# Side-chain changes in a nanobody designed against endonuclease MutS2

The target is bacterial endonuclease MutS2.

Target sequence: MDSKNVQTDAVELEPVEIEINGVLDLHQFSPKNTKDVVSVYLDECLALGIDTVRIIHGKGVGIQRQIVHSVLKRHPAVVEFKDADSWAGGWGATVVSLDLSHRLSEEQGV

Starting nanobody, numbered sequentially along the chain: QVQLQESGGGLVQAGGSLRLSCTTSGFTSSLRILSWFRQAPGEEREFVGAIRIAGGSTDYADSVKGRFTISRDNAKNTFYLQMNSLKTEDTAVYYCAATGTLFFGYNTEKIYNYWGQGTQVTVSS

Predicted structure:
Amino acid sequence: MDSKNVQTDAVELEPVEIEINGVLDLHQFSPKNTKDVVSVYLDECLALGIDTVRIIHGKGVGIQRQIVHSVLKRHPAVVEFKDADSWAGGWGATVVSLDLSHRLSEEQGV
Amino acid sequence: QVQLQESGGGLVQAGGSLRLSCTTSGFTSSLRILSWFRQAPGEEREFVGAIRIAGGSTDYADSVKGRFTISRDNAKNTFYLQMNSLKTEDTAVYYCAATGTLFFGYNTEKIYNYWGQGTQVTVSS
Repeated sequence: MDSKNVQTDAVELEPVEIEINGVLDLHQFSPKNTKDVVSVYLDECLALGIDTVRIIHGKGVGIQRQIVHSVLKRHPAVVEFKDADSWAGGWGATVVSLDLSHRLSEEQGV
Repeated sequence: QVQLQESGGGLVQAGGSLRLSCTTSGFTSSLRILSWFRQAPGEEREFVGAIRIAGGSTDYADSVKGRFTISRDNAKNTFYLQMNSLKTEDTAVYYCAATGTLFFGYNTEKIYNYWGQGTQVTVSS
């Protein structure tokens, strides 16, 4: 086997294909990848015109939730975010509203 | 349906710089991730770096971080690998690659559907 001497700590998991449908389930990903995964997913949703995203991070001790919220606070297209309603995951998920009506990402290539 | 073509390879002295280009044609609106790989003689192909079309974020193999930069020119359907501070161990055939699918973990050649023919870079001491 094996891959050669590739730095394995850059990617700990096999490639994960993600459908861009407005729901991101973080259970497949290690916490150290959470910032990147969330940021990339939001950018893809914006490109496809999806303005409501639900991010599933679990309830645990809230570390994943804090990381998710930190990313959302800094993302320029995020209008608001809040815990999901109890029927949609409650504190284990965050619902995000994105601003599609502006040219934030549309000049593109940036 | 998508064709990739590298250019810009050649011979350069250690410490020098070189810029590779990858021109994409065909059904390019479907692409999501563009990357560079390289293969030295007797070795397997290894990841160099990638850029995501949505958002423009980049990532690099540790061996090239700080020396190589990927950028894109949307108007020309071209992306670039700027290689600075070249070392003899950077000698390889460089390939550009692309996929139309969203992946996390993009440093493996298995996710890329489209490949260029390769361009030789030789770094002399």

Every structure here, and every gain, loss or tie, is computed rather than measured.

## 1. Phe104Val

The first candidate carries Phe104Val in the nanobody's CDR3 and ranks far lower than the starting design, which remains the current lead. Phe104 rests against the target's Ile18, Phe29, Val37 and Val40, while its backbone hydrogen-bonds to that of target Val16. With valine, no reliable binding pose emerges. Its short, branched side chain probably cannot reach across this hydrophobic patch as the ring does.

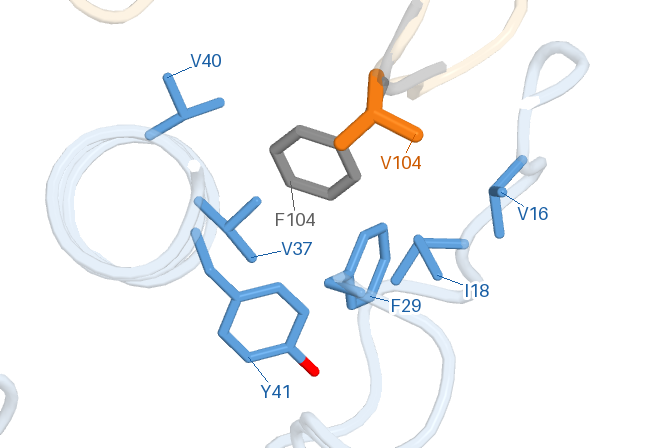
Phe104Val laid onto the earlier pose, with the old side chain in gray, the new one in orange, and target Val16, Ile18, Phe29, Val37, Val40 and Tyr41 in blue. Here and below, any dashes link polar atoms that lie close in one sampled model; some don't hold up in repeat predictions, and the text doesn't count them.

## 2. Phe104Asn

Phe104Asn is predicted to destabilize the complex severely. The nanobody can no longer be placed with confidence, so there are no new contacts to read. A likely cause is that an amide is costly to strip of water, and the nonpolar side chains that surrounded the ring offer it no hydrogen bonds in return.

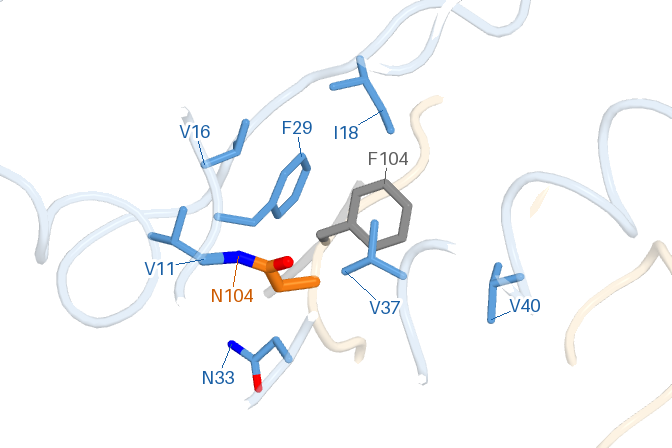
Phe104Asn, shown with target residues including Val16, Ile18, Phe29, Val37 and Val40.

## 3. Thr108Phe

Farther along CDR3, Thr108Phe leaves the ranking about where it was and is not kept. Threonine only grazes target Pro15, whereas phenylalanine sits against it. The pose also moves, and the nanobody's Phe104 trades target Val40 for Asn33. Any benefit from fuller contact with the proline may be offset by that rearrangement.

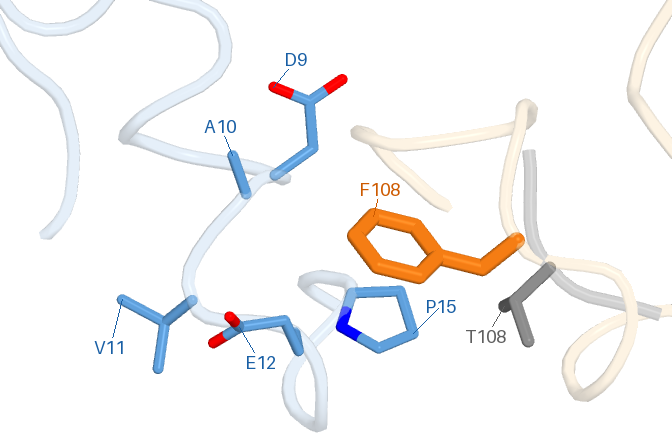
Thr108Phe with target Asp9, Ala10, Val11, Glu12 and Pro15.

## 4. Thr101Tyr

The CDR3 change Thr101Tyr is expected neither to help nor to hurt, so threonine stays. Both side chains lie against target Glu17. The much larger tyrosine finds no additional partner, which may be why its extra surface earns nothing.

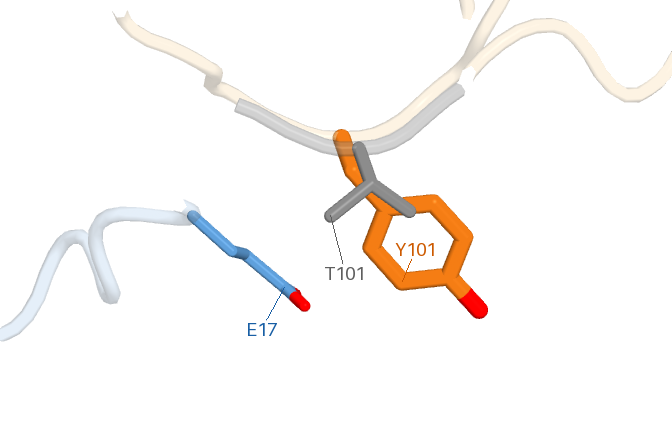
Thr101Tyr with target Glu17.

## 5. Ala54Asp

With Ala54Asp in CDR2, the candidate ranks far below the current lead. Alanine's methyl group fits against Asp43 and Glu44 on a target helix, and the aspartate variant has no dependable pose. Charge repulsion is the natural inference, since the change would push a carboxylate toward an already acidic surface.

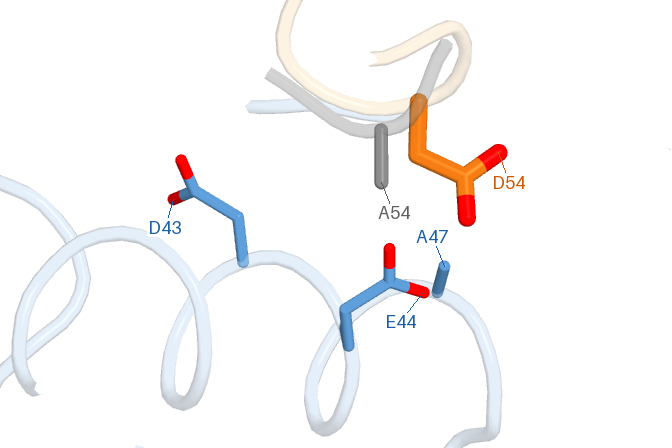
Ala54Asp laid onto the earlier pose, with target Asp43, Glu44 and Ala47.

## 6. Phe104Ser

Back in CDR3, Phe104Ser is expected to hurt badly. Where phenylalanine covered target Ile18, Phe29, Val37 and Val40, serine leaves the binding mode uncertain. Since nonpolar valine also does poorly, the shared problem looks like the loss of a large hydrophobic side chain, beyond any penalty for polarity.

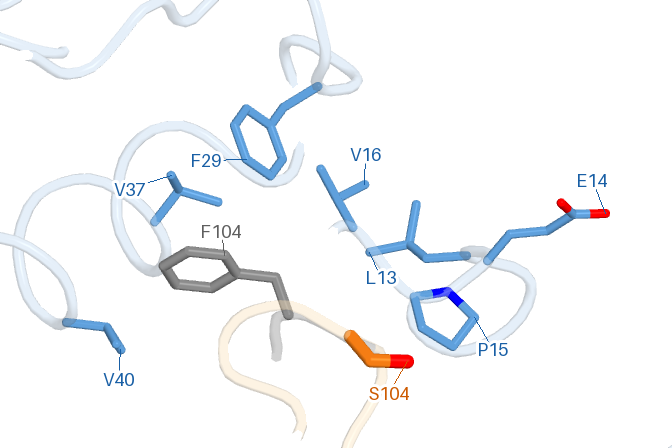
Phe104Ser, shown with target residues including Val16, Phe29, Val37 and Val40.

## 7. Gly56Ser

Gly56Ser, in CDR2, ranks about level with the current lead and is set aside. The pose moves, but neither glycine nor serine keeps up a contact with the target. A small side chain seems to be tolerated here without having anything to do.

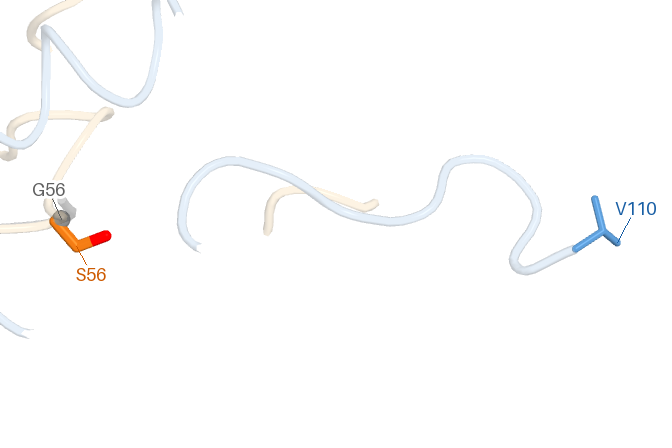
Gly56Ser with target Val110.

## 8. Ala54Ser

Ala54Ser is predicted to destabilize the complex. The CDR2 serine stays against target Glu44 and even hydrogen-bonds to it, but loses alanine's contact with Asp43. The new bond may not repay the cost of taking water away from the hydroxyl and the carboxylate. An added hydrogen bond does not guarantee a better design.

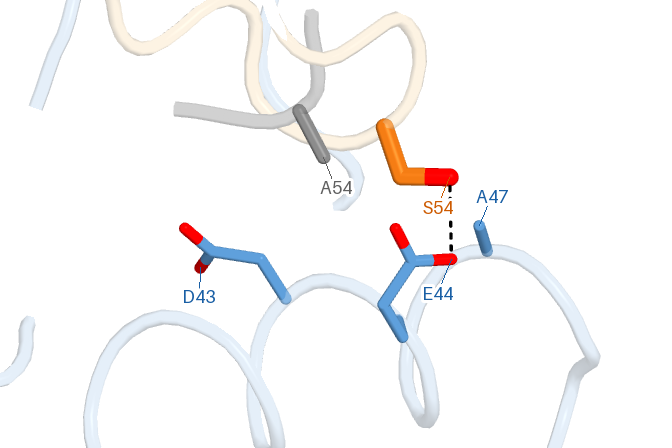
Ala54Ser with target Asp43, Glu44 and Ala47.

## 9. Gly55Asp

At the next CDR2 position, Gly55Asp ranks far lower than the current lead. Glycine just brushes target Asp43, and the variant yields no trustworthy pose. As at position 54, an acid would approach an acid. Glycine may also allow a loop shape that aspartate disfavors, and this candidate cannot separate the two explanations.

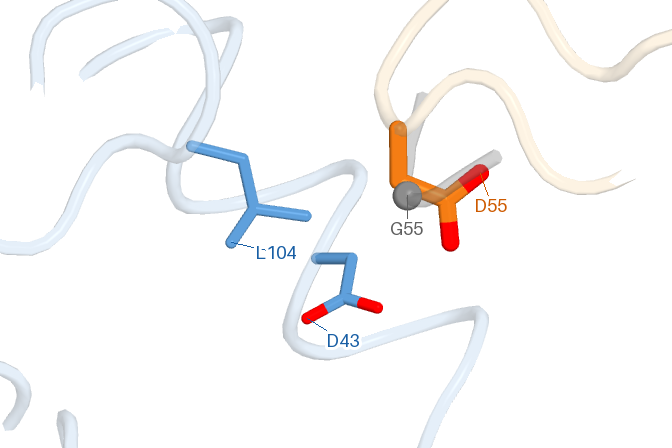
Gly55Asp with target Asp43 and Leu104.

## 10. Gly105Leu

Gly105Leu in CDR3 is expected to hurt. Glycine has no lasting target contact, while leucine reaches target Leu13 in a shifted pose. The nanobody's Phe104 gains target Asn33 and Asp36 but loses Val40, and its Lys110 forms a salt bridge with target Glu14. These contacts do not explain the drop, though strain from replacing a flexible glycine is one possibility.

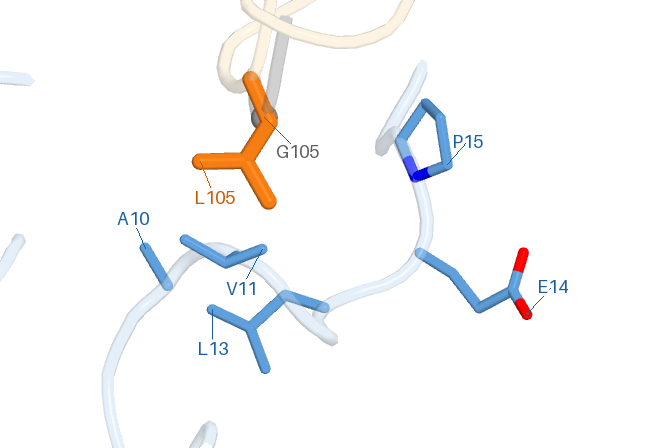
Gly105Leu with target Ala10, Val11, Leu13, Glu14 and Pro15.

## 11. Phe103Tyr

The candidate with Phe103Tyr ranks higher and becomes the current lead. This CDR3 ring lies along an extended target loop, touching Pro15 and Glu17, and tyrosine keeps both while adding Val16. The hydroxyl plausibly suits a partly exposed spot beside a glutamate while preserving the aromatic face, although no new hydrogen bond appears.

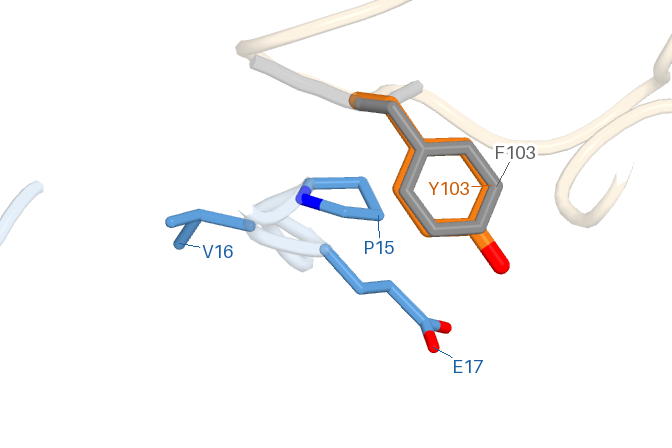
Phe103Tyr with target Pro15, Val16 and Glu17.

## 12. Arg52Tyr

Arg52Tyr in CDR2 is predicted to stabilize the complex, and it joins Tyr103 in the current lead. Arginine leans on target Val40 without forming a salt bridge to the nearby acids. Tyrosine meets the same valine, and the nanobody's Ala54 loses its contact with target Asp43. A rigid ring probably covers this nonpolar spot better than a flexible chain with an unpaired charge.

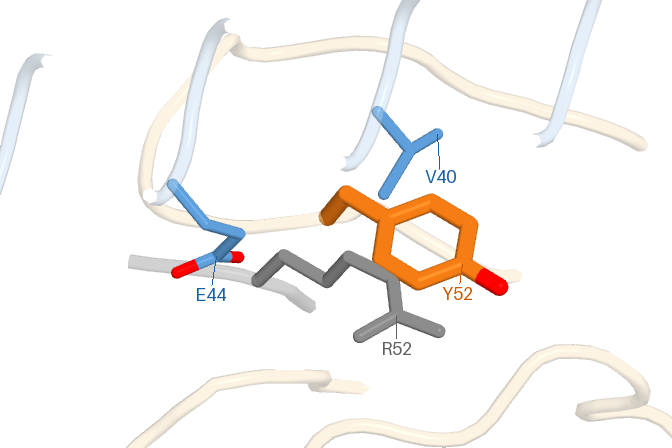
Arg52Tyr with target Val40 and Glu44.

## 13. Thr108Ala

Thr108Ala makes no real difference to the ranking and is not carried forward. In the current lead, this CDR3 threonine rests on target Pro15, and alanine does the same. Together with the earlier phenylalanine, this suggests that position 108 is fairly indifferent to side-chain size.

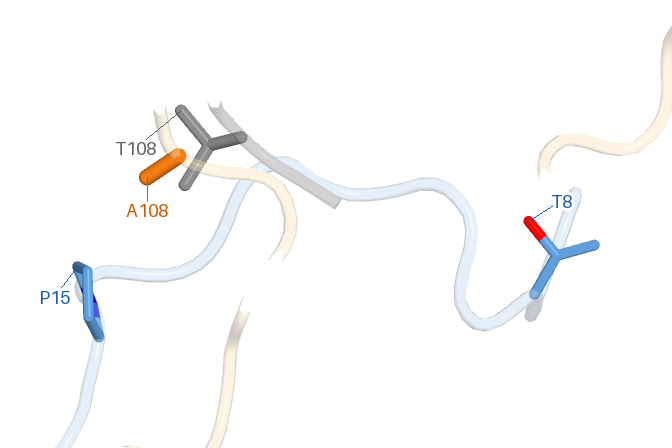
Thr108Ala with target Thr8 and Pro15.

## 14. Asn107Pro

Predicted stability is essentially unchanged by Asn107Pro in CDR3, so the current lead stands. Asparagine only skims target Leu13, and proline has no consistent partner. The pose shifts and the nanobody's Tyr103 loses target Val16. Since this carries no evident net cost, that contact may not be the whole reason for tyrosine's advantage.

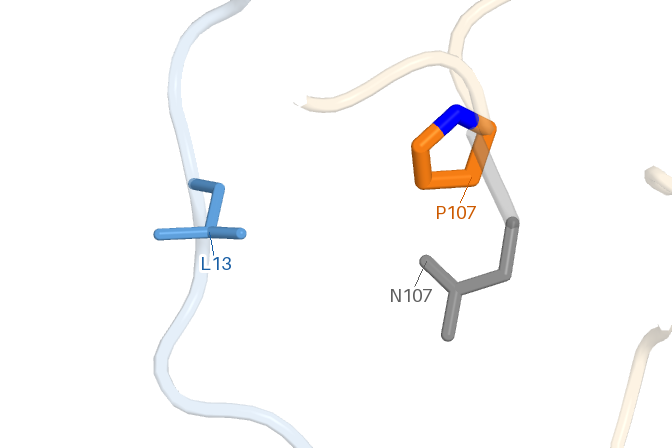
Asn107Pro with target Leu13.

## 15. Tyr52Leu

Tyr52Leu ranks lower than the current lead. The CDR2 leucine still touches target Val40, but contacts fall away elsewhere: nanobody Ala54 loses target Glu44, Leu102 loses target Ile18, and Phe104 loses target Asp36. Hydrophobicity alone seems insufficient here. The broad tyrosine ring may help seat both CDR2 and CDR3.

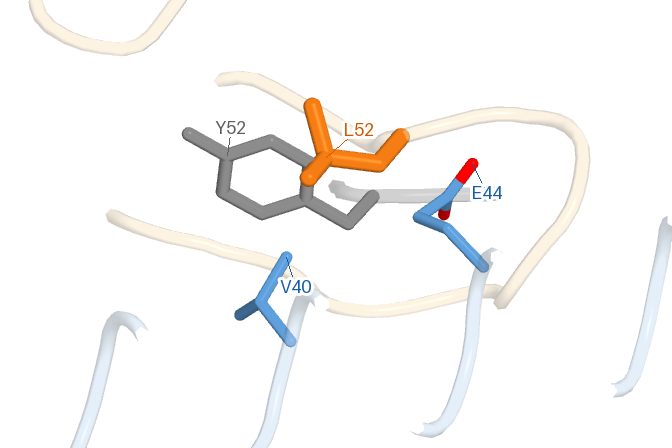
Tyr52Leu with target Val40 and Glu44.

## 16. Phe104Leu

Phe104Leu is predicted to destabilize the complex. In the current lead, the CDR3 ring contacts target Phe29, Asn33, Asp36 and Val37. Leucine keeps the backbone hydrogen bond to Val16 and still meets Phe29 and Asn33, but no longer reaches Asp36 or Val37. The nanobody's Leu102 picks up target Val40, apparently too little to make up for the missing ring.

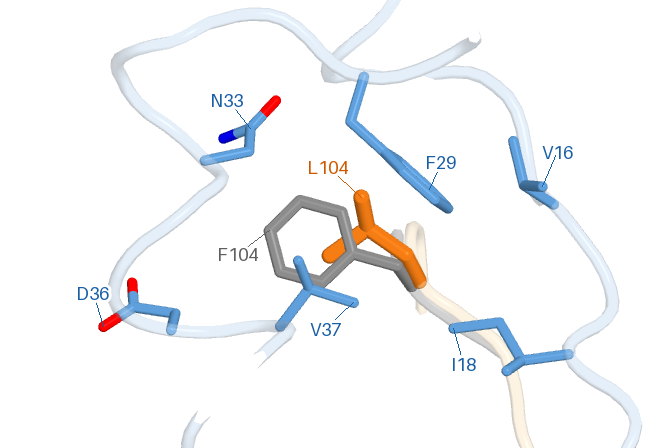
Phe104Leu with target Val16, Ile18, Phe29, Asn33, Asp36 and Val37.

## 17. Tyr52Gly

Removing a CDR2 side chain through Tyr52Gly is expected to hurt greatly. Tyrosine covered target Val40, and without it the prediction settles on no convincing pose. Glycine probably leaves the valine bare and may loosen the loop as well, which fits a heavier penalty than leucine's.

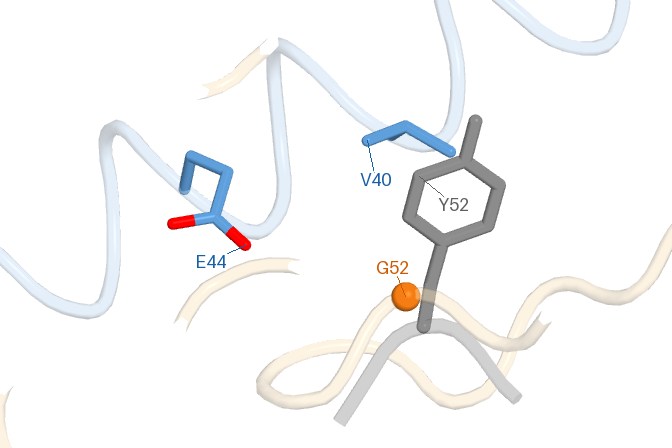
Tyr52Gly with target Val40 and Glu44.

## 18. Ser57Arg

Ser57Arg, also in CDR2, is expected to help, and the current lead takes it on alongside Tyr52 and Tyr103. Serine makes no sustained contact, whereas arginine stretches to the target helix, lies against Ser39 and forms a salt bridge with Asp43. Length and charge probably both matter. Unlike the original arginine at position 52, this one finds an acidic partner.

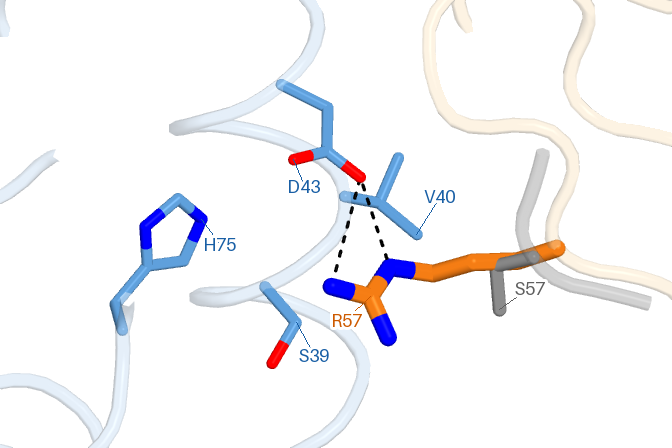
Ser57Arg with target Ser39, Val40, Asp43 and His75.

## 19. Phe104Leu

Tried with Arg57 in place, Phe104Leu ranks lower than the current lead. The backbone hydrogen bond to target Val16 survives, and leucine touches Ile18, Phe29 and Val37, giving up the ring's contacts with Asn33 and Asp36. Nanobody Asn107 also gains target Glu12. Leucine sits differently than in candidate 16, but in both cases it seems to cover only part of what phenylalanine spans.

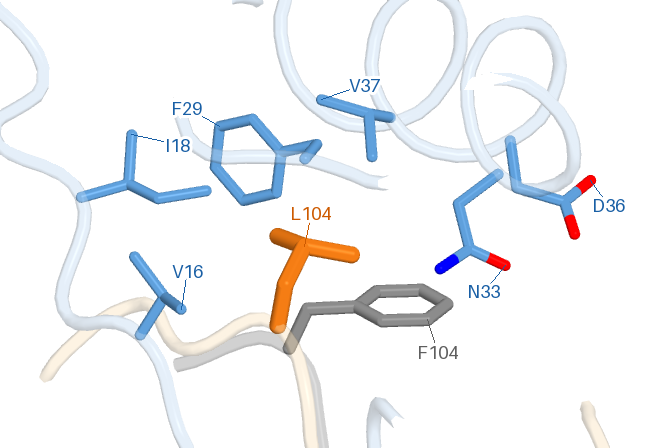
Phe104Leu with target Val16, Ile18, Phe29, Asn33, Asp36 and Val37.

## What this target wants from a binder

The best design is candidate 18, which combines Arg52Tyr, Ser57Arg and Phe103Tyr. It ranks far higher than the starting nanobody, and its interface is predicted with confidence.

Final sequence: QVQLQESGGGLVQAGGSLRLSCTTSGFTSSLRILSWFRQAPGEEREFVGAIYIAGGRTDYADSVKGRFTISRDNAKNTFYLQMNSLKTEDTAVYYCAATGTLYFGYNTEKIYNYWGQGTQVTVSS

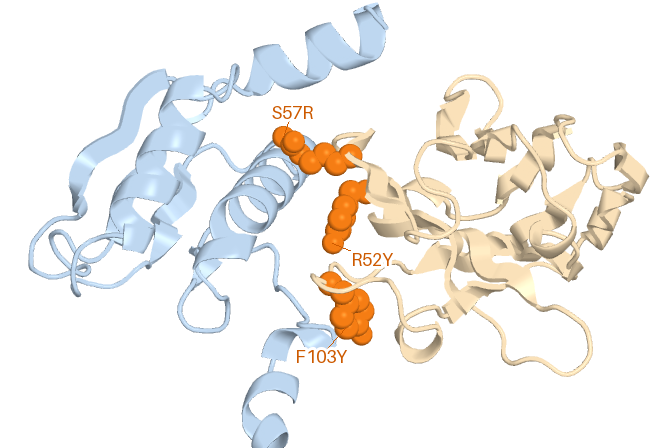
The whole final complex, with the target in pale blue, the nanobody in pale orange, and side chains that differ from the start as orange spheres.

The predictions favor a CDR3 that pairs backbone to backbone with the target, Leu102 with target Ile18 and Phe104 with target Val16. Position 104 appears to need a large hydrophobic ring beside target Phe29 and Val37: leucine ranks lower, and valine, asparagine and serine far lower. At position 103, tyrosine is preferred to phenylalanine along target Pro15 to Glu17.

In CDR2, the predictions favor tyrosine at 52 over target Val40, alanine at 54 against target Glu44, and arginine at 57 reaching target Asp43. Salt bridges from nanobody Arg32 to target Glu44 and from Lys110 to target Glu14 fit the same preference for well-placed positive charge, though these positions, like 102, are never varied.

The changes to avoid, by these predictions, are aspartate at nanobody positions 54 or 55, serine at 54, smaller side chains in place of Tyr52 or Phe104, and leucine in place of Gly105. Positions 56, 101, 107 and 108 accept the changes tried with little computed effect.